The target is [ribosomal protein bS18]-alanine N-acetyltransferase.

Target sequence: MRSRDLDEVVAIERASFTLPWSRGAFLYEMEQNRVARCFVVREDARVVGYVCVWEIGDEVHITNIAVHPDCRQRGIGRMLLSTVLDDARGRRLRIVGLEVRPSNREALPLYESFGFKVVGRRKGYYYDTGEDALVMELKLEEATADGGGGNRRPR

Starting minibinder: RSDEHMEKVVEGTVAWLRVQGFDDVADEFDAYMQEVRRDPEMRREFKENAFEILRDVFQVLFPR

Predicted starting complex, target first:
């Protein structure tokens, strides 16, 4: 992610979430947050999706992930997750973690197809709806048996 | 990993909360971390459970 991507990233963020990150938050993550990394997927020089992560010890936490609303169901979410997993493996990190709404019926099958498993539940995590969060983790030590392809490439 | 890495995580958390306008949450987290730094048992717990502890902060930051 580059500063020139921010207009497109903020537009996707505002279209995707009820509580969007500010432009300033993305700028802080890119330029000043020493534990954050942010990635984009581009098609024809246009931003079609992004993912932000924090490195916490030997774990990576997905803090934000979104696909452009007009580009969904085209494998862009899989490309973003694959980018995070490749980065985490290259850094020899052990676990990738995230929180997800139980009601997010599109994201849950995607995470499960990568081998993410529910490891916990946070009651009332989403204060806009009162939903619990599912805590999901992928253990990279088990997923790296063939050195980057894993047992199954995420789709 | 190291105490230095965990301090970077804490620094990023506090700064991000303030950038997003959650100054009250930032103040509470900063005060909690000052207690953690003073108490060896709380420091050990924080290092072992950092992800779990930070999830309350992530609720404010990342309700996606």
């Amino acid at each position: 992610m580059r500063s020139r991507d921010l207009d497109e990233v903020v537009a996707i963020e505002r279209a995707s979430f009820t509580l969007p990150w500010s432009r300033g938050a993305f700028l802080y993550e890119m330029e000043q947050n020493r534990v954050a990394r942010c990635f984009v997927v581009r098609e024809d020089a246009r931003v079609v999706g992004y993912v932000c992560v924090w490195e916490i010890g030997d774990e990576v936490h997905i803090t934000n992930i979104a696909v452009h609303p007009d580009c969904r169901q085209r494998g862009i979410g899989r490309m973003l997750l694959s980018t995070v997993l490749d980065d985490a493996r290259g850094r020899r990190l052990r676990i990738v973690g995230l929180e997800v709404r139980p009601s997010n019926r599109e994201a849950l099958p995607l995470y499960e197809s990568f081998g993410f498993k529910v490891v916990g539940r946070r009651k009332g995590y989403y204060y806009d709806t009162g939903e619990d969060a599912l805590v999901m983790e992928l253990k990279l030590e088990e997923a790296t048996a063939d050195g980057g392809g894993g047992n199954r490439r995420p789709r | 990993r190291s105490d230095e890495h965990m301090e970077k995580v804490v620094e990023g958390t506090v700064a991000w909360l303030r950038v997003q306008g959650f100054d009250d949450v930032a103040d509470e987290f900063d005060a909690y971390m000052q207690e953690v730094r003073r108490d060896p048992e709380m420091r050990r717990e924080f290092k072992e459970n950092a992800f779990e502890i930070l999830r309350d902060v992530f609720q404010v930051l990342f309700p996606r």

All structures and effects on binding described here come from computation, and none from experiment.

Round 1 takes the starting design as the reference, the best design so far. Binder Pro63, in the C-terminal loop, rests against target Leu19 and Tyr126. What does the substitution Pro63Ile do?

Prediction: Computed binding is about the same, and the reference stays. Isoleucine keeps the contact with target Leu19 and trades Tyr126 for Tyr127, suggesting that proline's rigid ring is not essential here.

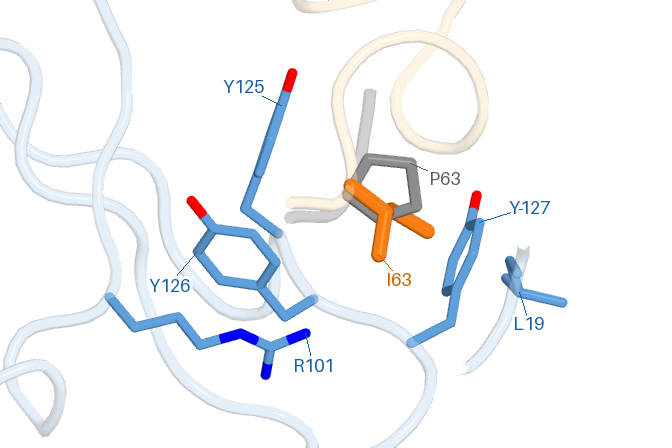
Pro63Ile, with the old side chain in gray, the new one in orange, and target residues including Leu19, Tyr126 and Tyr127 in blue. Only one of the repeated predictions is pictured each time, with dashes for its possible hydrogen bonds; the text follows the consensus of the predictions, so the two can differ.

Round 2. Binder Gln20, in helix 1, lies against target Trp21 and hydrogen-bonds to Ser22. How does Gln20Leu compare?

Prediction: It performs on a par with the reference in silico and is not kept. Leucine has no lasting target contact, and binder Val19 and Arg64 lose their contacts with target Gly24 and Arg101, respectively. These interactions, like the glutamine's, appear to contribute little.

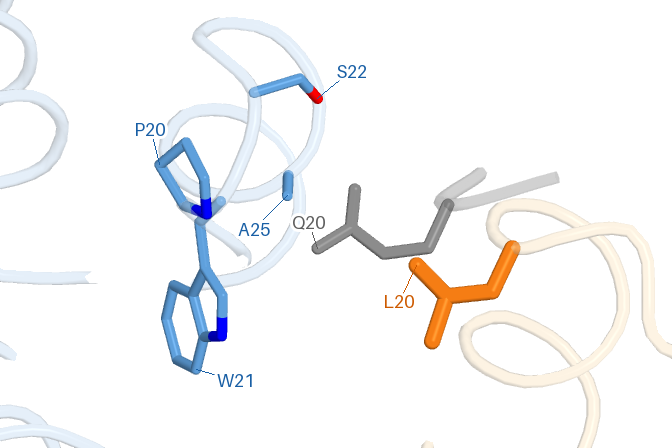
Gln20Leu beside target Pro20, Trp21, Ser22 and Ala25.

Round 3. In the binder's C-terminal loop, Phe62 sits against target Trp21, Trp54 and Thr63. What follows from Phe62Ala?

Prediction: Predicted binding hardly changes, so the reference stands. Alanine makes no consistent contact with the target, and the contacts do not explain why removing the ring costs so little.

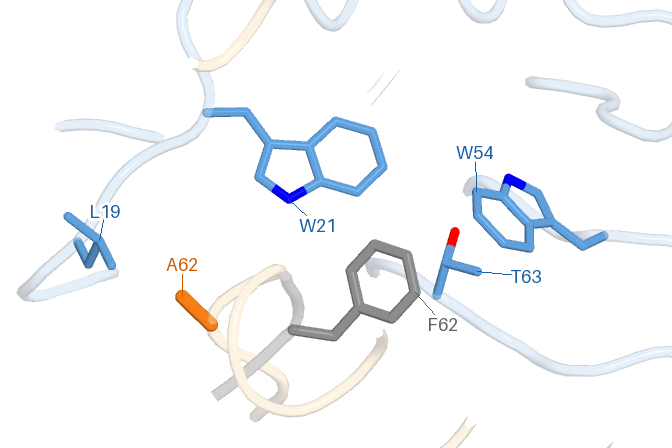
Phe62Ala with target Leu19, Trp21, Trp54 and Thr63.

Round 4. Binder Val9, in helix 1, meets target Val35. What is the effect of Val9Lys?

Prediction: Computed binding goes down, and valine stays. The variant cannot be placed reliably on the target. A plausible reason is that lysine brings a long, charged side chain to a nonpolar contact, where shedding its surrounding water is costly.

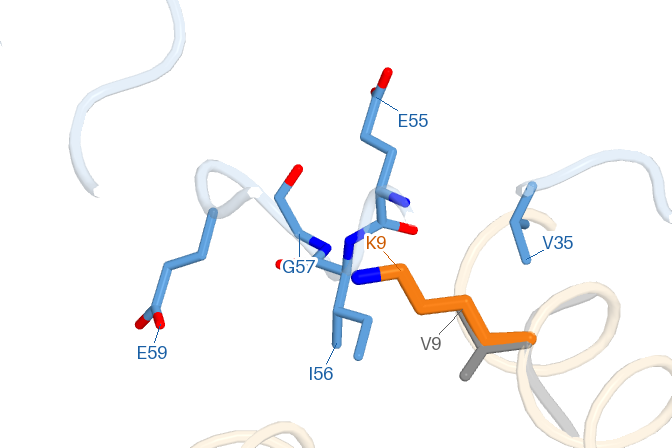
Val9Lys, overlaid on the reference pose, near target Val35, Glu55 and Ile56.

Round 5 returns to binder Gln20 and its contacts with target Trp21 and Ser22. How does Gln20Arg fare?

Prediction: It underperforms in silico and is set aside. No dependable bound arrangement emerges. Since leucine is tolerated here, losing the glutamine's hydrogen bond is an unlikely cause; arginine's length or positive charge is the more probable problem.

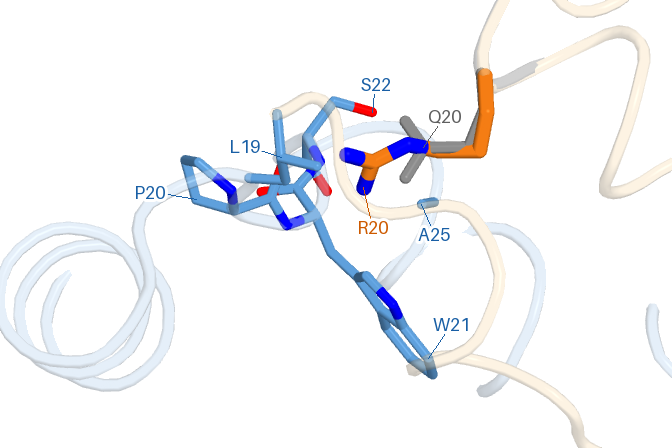
Gln20Arg, overlaid on the reference pose, near target Trp21, Ser22 and Ala25.

Round 6. The binder's terminal residue, Arg64, forms a salt bridge with target Glu13, lies against Phe17 and Trp21, and hydrogen-bonds through its backbone to Arg101. What happens with Arg64Asn?

Prediction: The substitution is computed to be roughly neutral and is not carried forward. Asparagine loses the salt bridge but still meets target Phe17, and its backbone bonds to target Tyr126. The backbone of binder Pro63 now bonds to target Arg101, so the tail may compensate by rearranging.

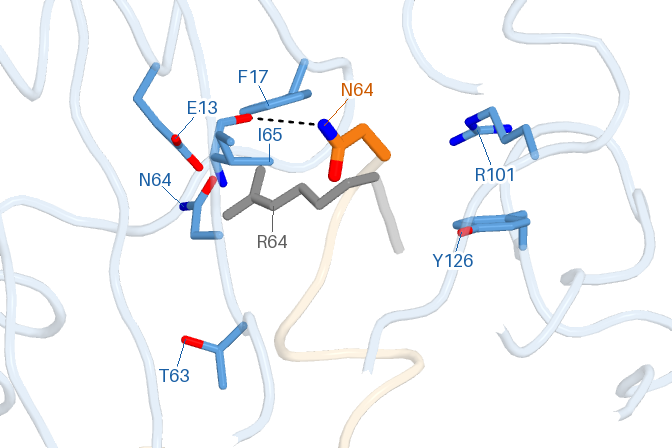
Arg64Asn among target Glu13, Phe17, Arg101 and Tyr126.

Round 7. Binder Leu54, in helix 3, only grazes target Ile56. What does Leu54Lys do?

Prediction: Predicted binding is weaker, and leucine remains. The model gives no trustworthy placement for this variant. Lysine may put a charge too near the hydrophobic target Ile56, or leucine may be helping to hold the binder's own helices together.

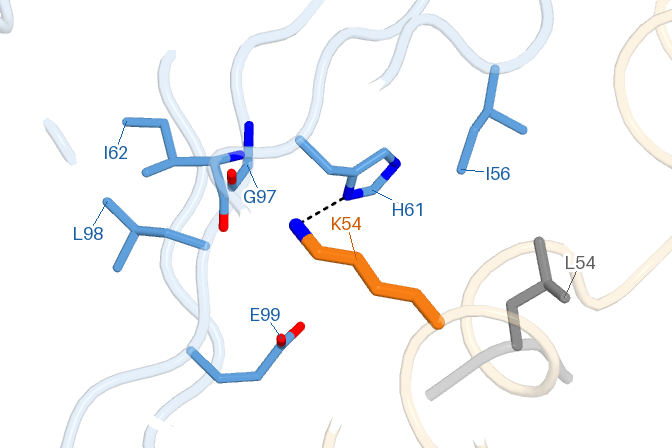
Leu54Lys with target Ile56, His61 and Glu99.

Round 8. Binder Arg64 still pairs with target Glu13 and contacts Phe17, Trp21 and Arg101. How does Arg64Val compare?

Prediction: The substitution is computed to be unfavorable and is dropped. The bound position becomes uncertain. Asparagine also gives up the salt bridge, without a penalty, so the difference may lie in valine's branched, nonpolar side chain, which could restrict how the tail settles.

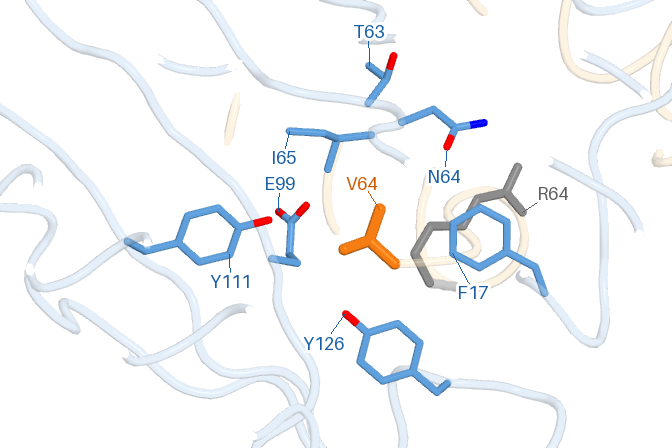
Arg64Val near target Phe17, Thr63 and Tyr126.

Round 9. Binder Val60, in helix 3, makes only glancing contact with target Tyr127. What comes of Val60Lys?

Prediction: The variant underperforms in silico, leaving the reference unchanged. Its complex is too uncertain for contacts to be read. A compact nonpolar residue may suit this spot beside an aromatic ring, though so slight a contact does not explain the loss.

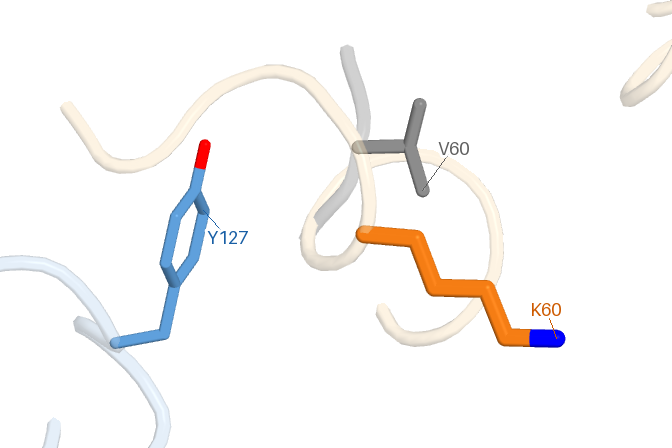
Val60Lys beside target Tyr127.

Round 10. Binder Phe51, in helix 3, leans on target Glu59 and His61. What is the effect of Phe51Val?

Prediction: Computed binding goes up sharply, and this variant becomes the reference. Valine contacts target Ile56 and Glu59, while binder Gln59 gains a hydrogen bond to target Tyr127. The smaller side chain probably lets helix 3 sit more comfortably against the target's strands, which would account for a new bond two turns away.

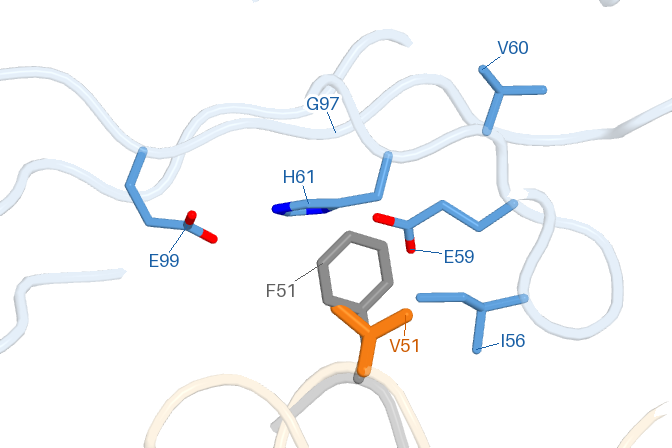
Phe51Val with target Ile56, Glu59 and His61.

Round 11. In the reference that now carries Val51, binder Arg64 forms a salt bridge with target Glu13, touches Phe17 and hydrogen-bonds to the target's Asn64. What does Arg64Glu do?

Prediction: Predicted binding is weaker, so arginine stays. Glutamate touches target Phe17, hydrogen-bonds to Thr18 and forms a salt bridge with Arg101, but also approaches the negatively charged Asp128. Binder Trp16 loses contact with target Trp54, and binder Gln59 loses its bond to target Tyr127. Repulsion and these losses may outweigh the new bonds.

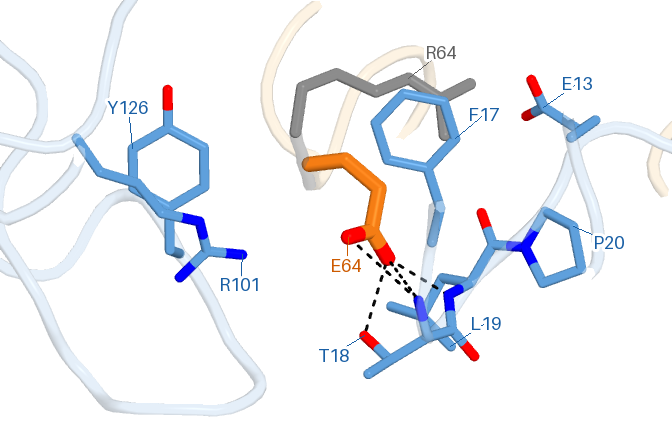
Arg64Glu among target Glu13, Phe17, Thr18 and Arg101.

Round 12. Binder Met6, in helix 1, brushes target Ile56 and Gly57. How does Met6Val fare?

Prediction: Computed binding goes down, and the substitution is not kept. The new valine has no persistent target contact, and binder Val9 loses touch with target Val35. Being shorter and less suited to a helix than methionine, valine may unsettle this end of helix 1.

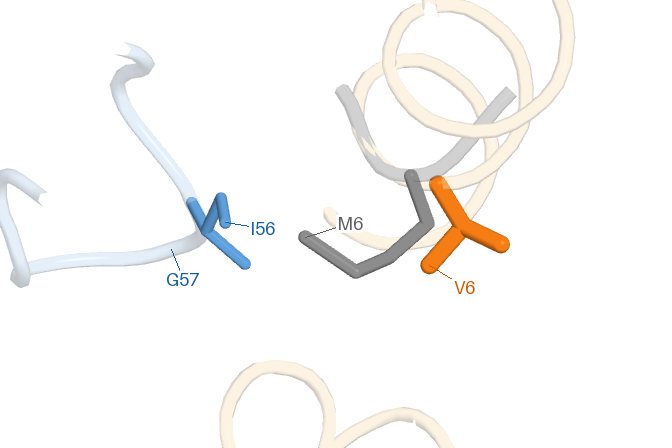
Met6Val beside target Ile56 and Gly57.

Round 13. Binder Asp56, in helix 3, forms a salt bridge with target Arg122. What follows from Asp56Leu?

Prediction: The substitution is computed to be strongly unfavorable, and aspartate remains. No well-defined complex is obtained. Leucine cannot pair with the target's arginine, which suggests that this salt bridge helps anchor helix 3. Aspartate may also offset the charge of binder Arg55, which lies against the same arginine.

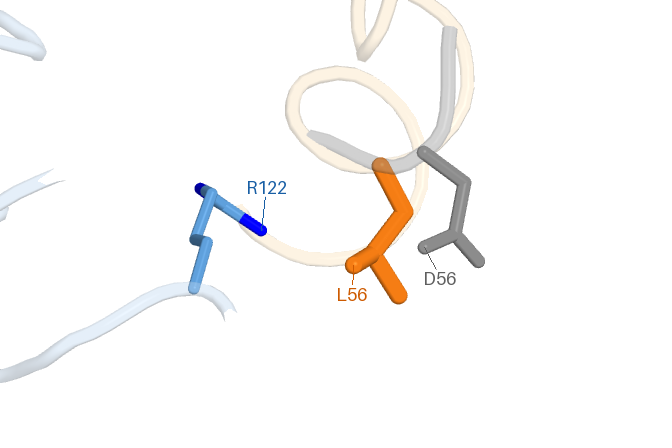
Asp56Leu beside target Arg122.

Round 14. Binder Gly12, in helix 1, lightly contacts target Tyr28, Asn33 and Trp54. What happens with Gly12Leu?

Prediction: Predicted binding is far weaker, and the reference keeps glycine. The binder no longer finds a reliable position on the target. Having no side chain, glycine probably allows a close approach of the helix that leucine would obstruct.

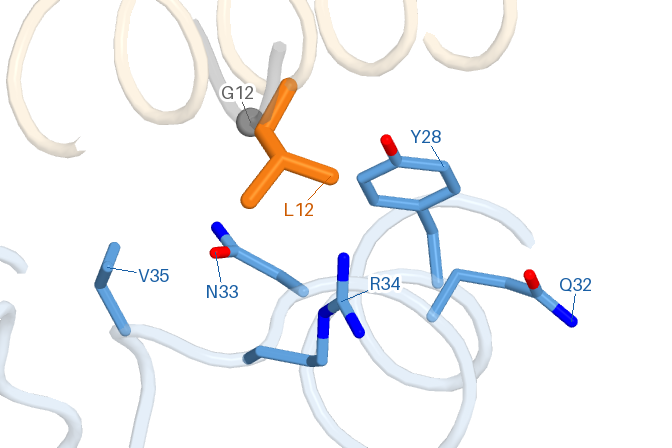
Gly12Leu near target Tyr28, Asn33, Arg34 and Val35.

Round 15. Binder Arg1, in the loop at the N-terminus, has no regular partner on the target. What does Arg1Met do?

Prediction: It outperforms the reference in silico by a wide margin and replaces it, with Val51 retained. Methionine settles against target Ile56 and Gly57. Binder Val9 loses its contacts with target Val35 and Ile56, and binder Val19 its contact with target Ala25. The gain may come from covering more of the surface around target Ile56 with a flexible, nonpolar side chain.

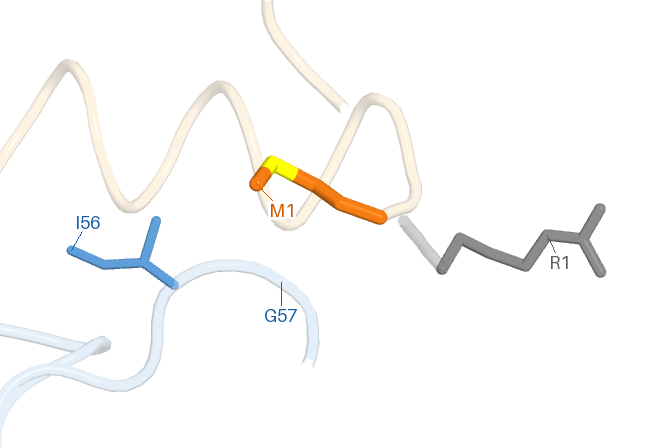
Arg1Met beside target Ile56 and Gly57, with the earlier binder overlaid on the variant's pose.

Round 16. Binder Trp16, in helix 1, contacts target Trp21, Ala25, Tyr28, Glu29 and Trp54, and hydrogen-bonds to Glu29. How does Trp16Arg compare?

Prediction: Predicted binding is stronger, and the variant becomes the reference. Arginine keeps all these neighbors except Ala25 and forms a salt bridge with target Glu29, while binder Val19 regains target Ala25. Arginine likely suits this site because its long chain and flat, charged tip can lie against aromatic rings while pairing with the acid.

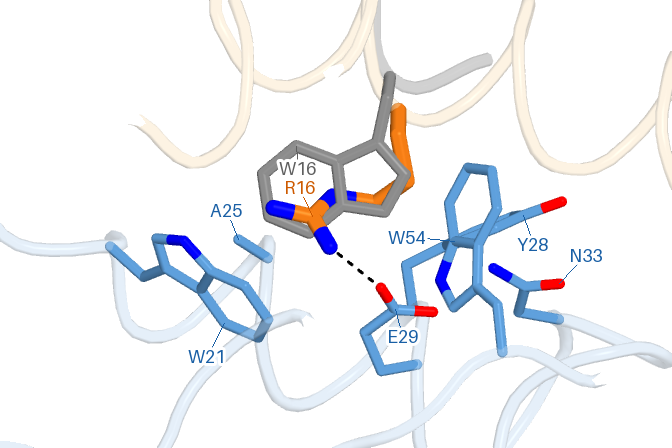
Trp16Arg among target Trp21, Tyr28, Glu29 and Trp54.

The best design overall is Arg1Met + Trp16Arg + Phe51Val, with far stronger predicted binding than the start and a confidently modelled interface.

Final sequence: MSDEHMEKVVEGTVARLRVQGFDDVADEFDAYMQEVRRDPEMRREFKENAVEILRDVFQVLFPR

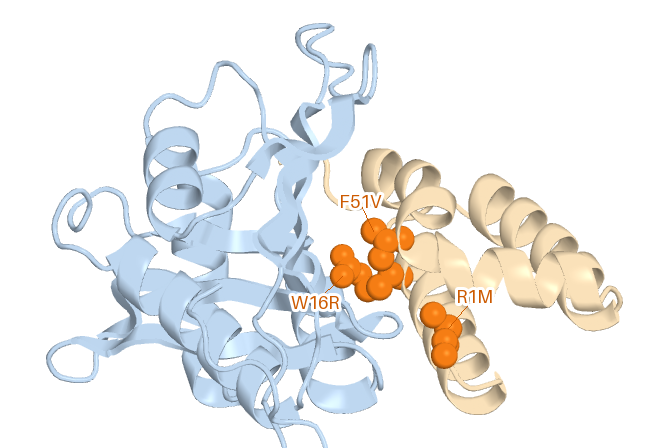
The whole final complex, with the target in pale blue, the binder in pale orange, and binder side chains Met1, Arg16 and Val51 as orange spheres.

Against this target, the predictions favor nonpolar side chains of suitable size around target Ile56: methionine at binder position 1, valine rather than phenylalanine at 51, and the retained Met6 and Leu54. They also favor matched charges, with binder Arg16 reaching target Glu29 among aromatic rings and binder Asp56 pairing with target Arg122. Position 12 appears to need glycine's small size.

Other parts of the modelled interface are not tested by substitution. Binder Glu11 and Arg55 form salt bridges with target Arg34 and Glu99, respectively, binder His5 and Gln59 hydrogen-bond to the target's backbone, and binder Phe58 lies against target Trp54, Ile56 and His61.

In the binder, the predictions tolerate leucine at 20, alanine at 62, isoleucine at 63 and asparagine at 64. They disfavor lysine at 9, 54 or 60, valine at 6, arginine at 20, valine or glutamate at 64 and, most strongly, leucine in place of Gly12 or Asp56.